A tryptophan on a β-strand offered its broad ring as a landmark of the binding site on small ribosomal subunit protein bS6 from a Deltaproteobacteria bacterium. Around it, the sheet mixed nonpolar side chains with charged ones. Every structure and binding effect described here was computed, and none was measured.

Target sequence, possibly one domain of the protein: MLRDYESMVLVTPDLDPEGAKGVIEEIRELVGSAGGEVVRVEEWGLRDLAYPIRKKTRAYYFVLYFRAPGDFVREYERALELKEPVLRYLTIRLEKGIPEPQGEETCSTSTG

Starting minibinder, 79 residues: GEEEEEEGRQFMMAIFDFLTNNGISEIKDKEEAEEMKKEFVRFVKERASKVGSDSPLSEAAKEAKEDPEAFFDRLLEQQ

Co-folded model of the target and the binder:
């Protein structure tokens, strides 16, 4: 049975934006290999961290919304741990489904 | 508008930072879990006052804002 998940993933600032998106594409393939699907990705851009992670003070913030088997999440997170560009992640199962897209990053960043 | 969107993102980022920095996935002891839950609830309540009902939040963030204790318990069960 597929479940809905929200996963926030922080990617090293050492990559350029194209490189960071490449990491997300690898994650998309990972989810797909388990019979799941990444429904949507929100790109929040490069942001300051409240405190350093591996001596980095910034990170690319991505929020992935995906469907996957419930017991895959452990494998998913283990795979993310092995990806050197991934600094942090947190995956939360959604009870009410994947939220509708509103105020995607493009709207908030284009006026700044 | 833009201010509500940024408020929602900051709230979600703050929750993420708290949980990952304190190692929620590594908690196995009931006393550690209860102590972190008390701190998490206080942390969320202090910040929830700055997030209006119109702020776009994920379902996970909405749950944390509305009932941080239940959210924390459910996240632990997910482990």
């Amino acid at each position: 049975m597929l479940r809905d998940y929200e996963s926030m993933v922080l990617v090293t600032p050492d990559l350029d934006p194209e490189g960071a998106k490449g990491v997300i594409e690898e994650i998309r393939e990972l989810v797909g290999s388990a019979g799941g699907e990444v429904v949507r990705v929100e790109e929040w851009g490069l942001r300051d961290l409240a405190y350093p992670i591996r001596k980095k003070t910034r990170a690319y913030y991505f929020v992935l919304y995906f469907r996957a088997p419930g017991d895959f999440v452990r494998e998913y997170e283990r795979a993310l741990e092995l990806k050197e560009p991934v600094l942090r992640y947190l995956t939360i199962r959604l009870e009410k489904g994947i939220p509708e897209p509103q105020g995607e990053e493009t709207c908030s960043t284009s006026t700044g | 508008g833009e201010e509500e969107e940024e408020e929602g993102r900051q709230f979600m980022m703050a929750i993420f930072d708290f949980l990952t920095n304190n190692g929620i996935s590594e908690i196995k002891d009931k006393e550690e879990a209860e102590e972190m839950k008390k701190e998490f609830v206080r942390f969320v309540k202090e910040r929830a006052s700055k997030v209006g009902s119109d702020s776009p939040l994920s379902e996970a963030a909405k749950e944390a804002k509305e009932d941080p204790e239940a959210f924390f318990d459910r996240l632990l069960e997910q482990q």

Each design was compared with the template, meaning the best design up to that point, which was initially the starting sequence.

The first edit, S58R, replaced a binder loop serine that hydrogen-bonded to target Glu6. Compared with the template, it was predicted to preserve affinity. Arginine gave up that bond, formed a salt bridge with target Glu42 and lay against Trp44, the landmark tryptophan, while binder Met12 gained contacts. The gains and the loss may have cancelled.

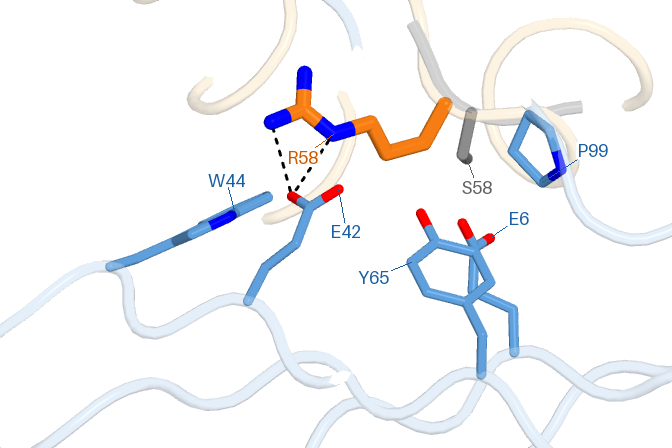
S58R near target Glu6, Glu42 and Trp44, with the old side chain in gray, the new one in orange and target residues in blue. Each close-up shows one of several predicted models, with close polar atoms joined by dashes; some don't hold up in repeat predictions, and the text doesn't count them.

F16V shrank a phenylalanine in the binder's first helix that rested against target Met8, Leu10, Arg88, Tyr89 and Leu90. In a word, the prediction was neutral. Valine kept only Met8 and Leu90, but binder Met12 now reached Met8 too, perhaps making up for the missing ring.

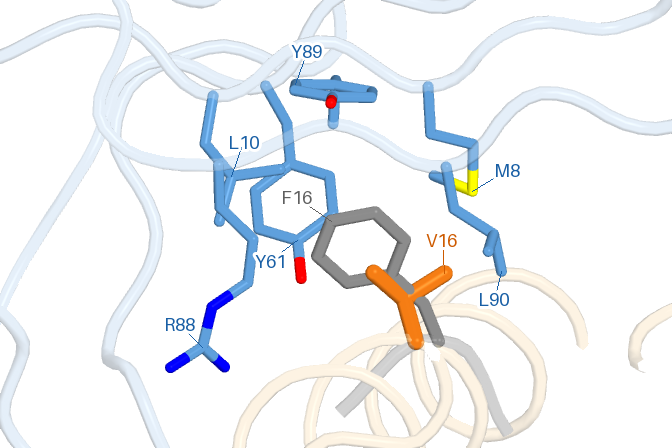
F16V with target Met8, Leu10, Arg88, Tyr89 and Leu90.

On the same helix, M13V shortened a methionine that touched target Trp44, Arg47 and Tyr61. Were the binder to take on this edit, no real change in binding would be expected. Valine still met both aromatic rings, which suggested that the lost Arg47 contact was worth little.

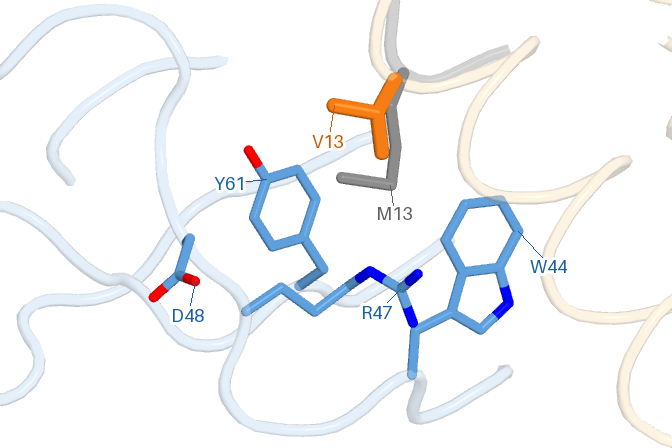
M13V with target Trp44, Arg47 and Tyr61.

M13A cut that methionine back to a methyl group. This design was predicted to hold its affinity. Of the old partners, alanine retained only Tyr61, while binder Asp17 gained a hydrogen bond to the backbone of target Ala50. A long side chain seemed dispensable here.

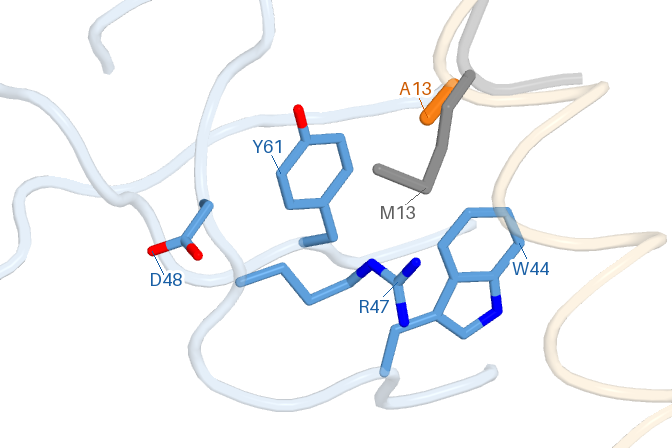
M13A with target Trp44, Arg47 and Tyr61.

E2A removed a negative charge near the binder's N-terminus, where Glu2 had no lasting target contact. The computed verdict was neutral. Alanine found no partner either, so there was probably little to gain or lose.

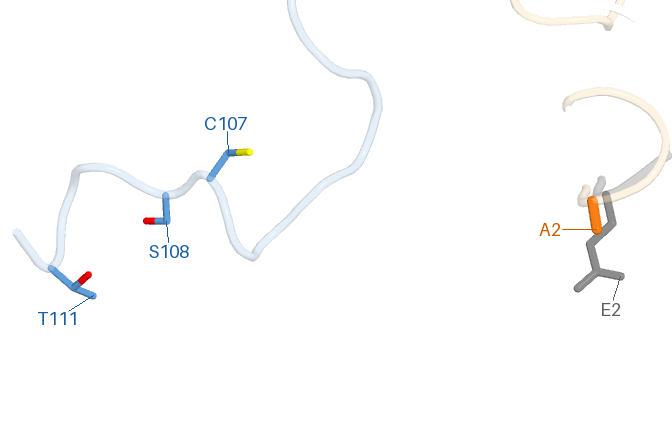
E2A with target Cys107, Ser108 and Thr111.

E63R reversed a charge in the binder's third helix, where Glu63 sat near the similarly negative target Glu95. Adopting it would, by prediction, leave binding about the same. Arginine hydrogen-bonded to the backbone of target Arg93 but made no salt bridge with Glu95. The original repulsion may have been mild, as it often is when water screens the charges.

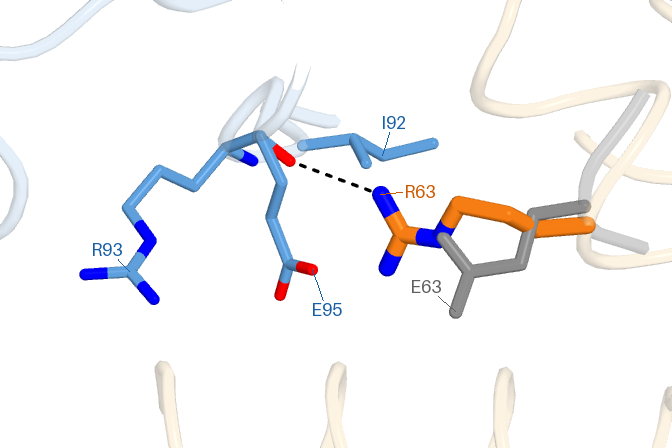
E63R with target Ile92, Arg93 and Glu95.

F16Q put a polar amide in place of the binder ring that spanned the target's patch around Met8 and Leu90. Predicted affinity stayed level with the template's. Glutamine touched both residues and hydrogen-bonded to the Met8 backbone, while binder Glu63 and Glu66 engaged target Lys96. As with valine, keeping Met8 and Leu90 covered may have been enough, with help from contacts elsewhere.

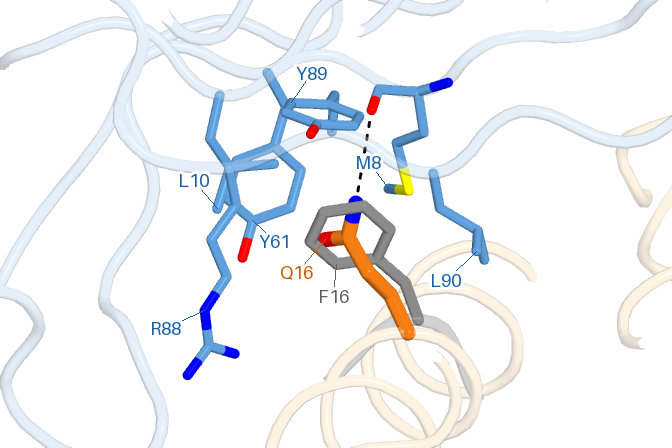
F16Q with target Met8, Leu10 and Leu90.

E2I swapped the binder's unengaged Glu2 for a branched hydrocarbon. Neutral was the word for the modelled result. Isoleucine made no steady contact, and a new one between binder Pro56 and target Gln102 apparently counted for little.

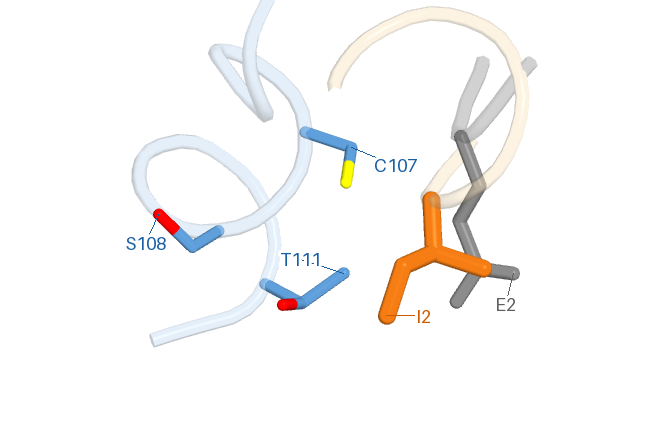
E2I with target Cys107, Ser108 and Thr111.

E2Q kept the shape of that same free glutamate but removed its charge. With this edit, the binder would be expected to bind much as before. Glutamine also went unpartnered, suggesting that the charge was unimportant to the interface.

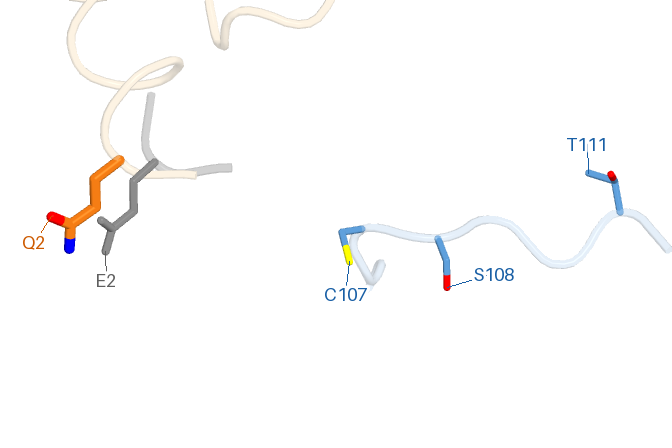
E2Q with target Cys107, Ser108 and Thr111.

E2Y gave the binder a large aromatic ring in place of the partnerless Glu2. Affinity was predicted to remain about the same. Even tyrosine formed no lasting contact, so the position probably lay outside the working interface.

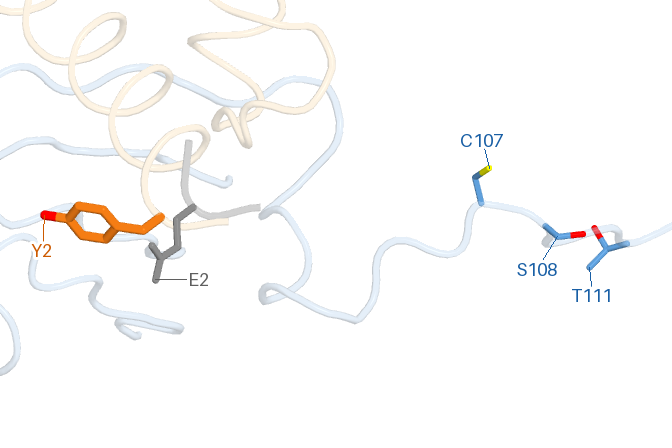
E2Y with target Cys107, Ser108 and Thr111.

A64V enlarged an alanine in the binder's third helix that had no steady hold on the target. Summed up in a word, the prediction was neutral. Valine remained out of reach, and the binder seemed to absorb the extra bulk. No edit had yet been carried forward.

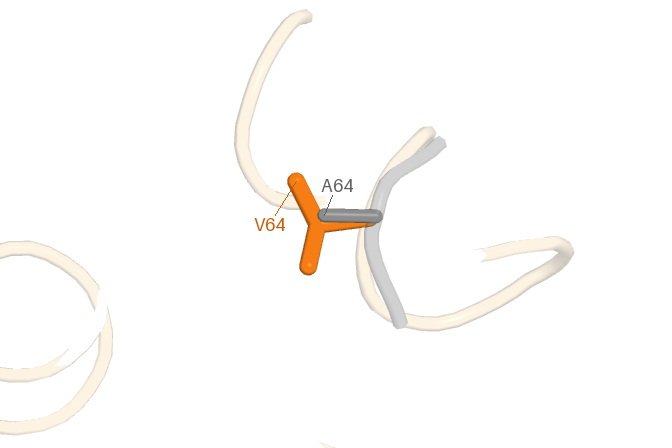
A64V, with no target residue close enough to be drawn.

I24Y changed an isoleucine in the loop after the binder's first helix, which only grazed target Leu90. Were the binder to take it on, the predicted result would be a large improvement in binding, and this design became the template. Tyrosine settled against Leu90, where its broad ring probably buried nonpolar surface that isoleucine had left open. Farther away, binder Glu63 gained contact with target Leu94 and hydrogen bonds to the backbones of Glu95 and Lys96, although binder Ala60 left target Ile92. Part of the benefit may therefore have come from a better seating of the whole binder.

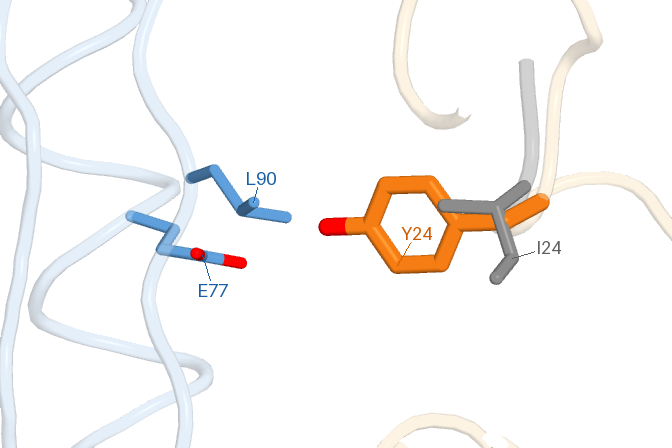
I24Y with target Glu77 and Leu90.

S58T added a methyl group to the binder serine that hydrogen-bonded to target Glu6. Relative to the Tyr24 template, it was predicted to enhance affinity, and it was carried forward. Threonine kept the bond and also nestled against target Glu6 and Trp44. Binder Ala60 regained target Ile92, while binder Thr20 lost a hydrogen bond to target Arg88. Arginine had reached Trp44 only while giving up the Glu6 bond, so threonine's advantage may have been that it did both jobs, though the two were tried on different templates.

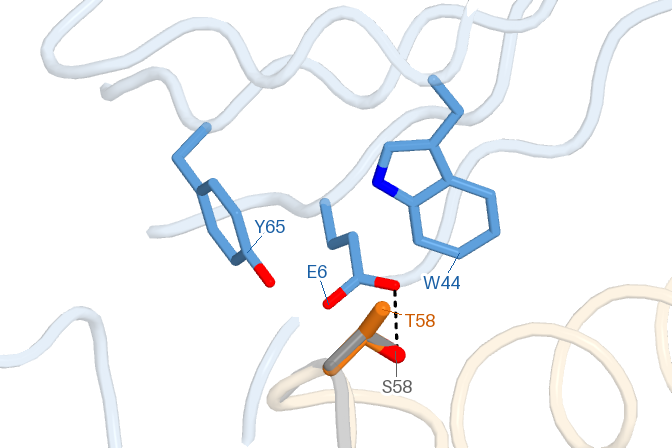
S58T with target Glu6, Trp44 and Tyr65.

A60S added a hydroxyl in the binder's third helix, where Ala60 touched target Glu6 and Ile92 and hydrogen-bonded to Glu6 through its backbone. The prediction was far worse, and the template kept alanine. Serine retained the backbone bond and the Ile92 contact, and even added a side-chain bond to Glu6. However, the snug fit against Glu6 disappeared, and binder Glu63 came away from target Leu94. A hydroxyl in so close a spot may have cost more in shed water and disturbed fit than its bond repaid, though the contacts did not fully explain so large a drop.

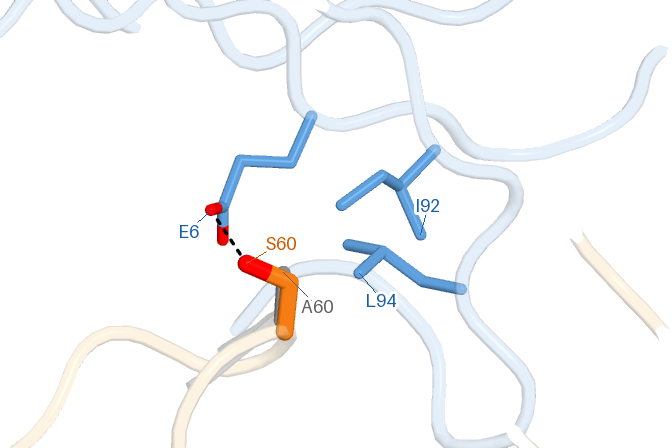
A60S with target Glu6, Ile92 and Leu94.

D17E lengthened an aspartate in the binder's first helix that, in this template, just brushed target Ala50. Taking it on would be expected to weaken binding, so it was not kept. Yet glutamate touched target Leu49 and hydrogen-bonded to Tyr61 and the Ala50 backbone. These contacts did not explain the loss. One possibility was the cost of partly burying a flexible, charged side chain without a positive partner.

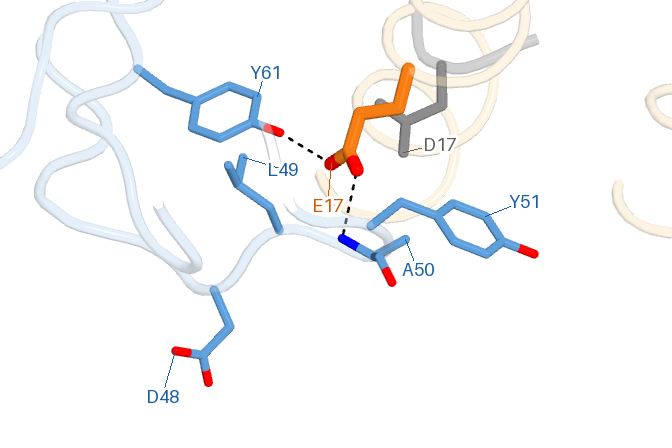
D17E with target Leu49, Ala50 and Tyr61.

S25K replaced the binder loop serine next to Tyr24, which had no stable target contact. This design was predicted to bind more tightly than the template and took its place. Lysine formed a salt bridge with target Glu77 and lay along Tyr89. Binder Arg74 and Leu75 also closed on target Ile92 as binder Ala60 left it. Lysine probably suited the spot because its hydrocarbon stem could cover a ring while its charged tip reached an acid.

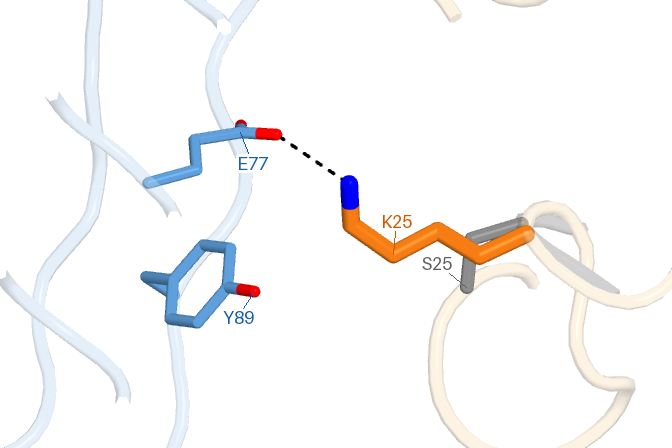
S25K with target Glu77 and Tyr89.

That design, carrying I24Y, S58T and S25K, was the best overall. It was predicted to bind far better than the starting minibinder, and its interface was modelled with confidence.

Final sequence: GEEEEEEGRQFMMAIFDFLTNNGYKEIKDKEEAEEMKKEFVRFVKERASKVGSDSPLTEAAKEAKEDPEAFFDRLLEQQ

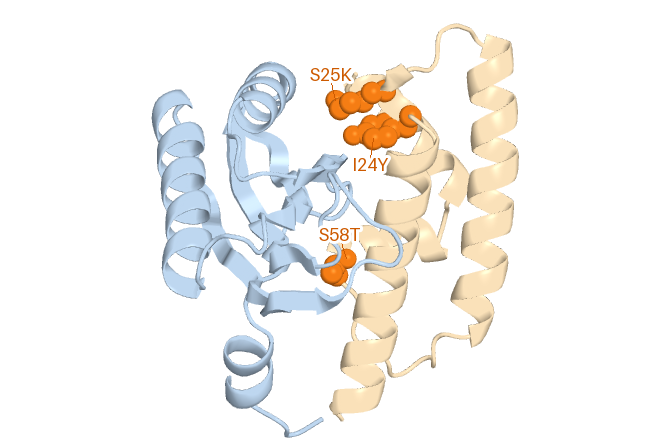
The final complex, with the target in pale blue, the binder in pale orange and the side chains that differ from the start as orange spheres.

Taken together, the predictions favored a binder that covered the target's nonpolar strand residues and met the acids beside them. They favored an aromatic ring at binder position 24 against target Leu90, a long, positive side chain at 25 for Glu77 and Tyr89, and threonine at 58 to bond with Glu6 while touching Trp44. Position 60 fared better with a small, nonpolar alanine beside target Glu6.

The binder's first helix supplied much of the remaining contact, with Met12 and Met13 at target Trp44 and Phe16 over Met8 and Leu90, although positions 13 and 16 tolerated smaller side chains. Binder Phe71, Arg74, Leu75 and Gln78 surrounded target Ile92, but were never varied. The edits at binder positions 2, 63 and 64 offered no predicted gain. The ones to avoid were serine at 60 and glutamate at 17, both of which added hydrogen bonds yet lowered predicted affinity.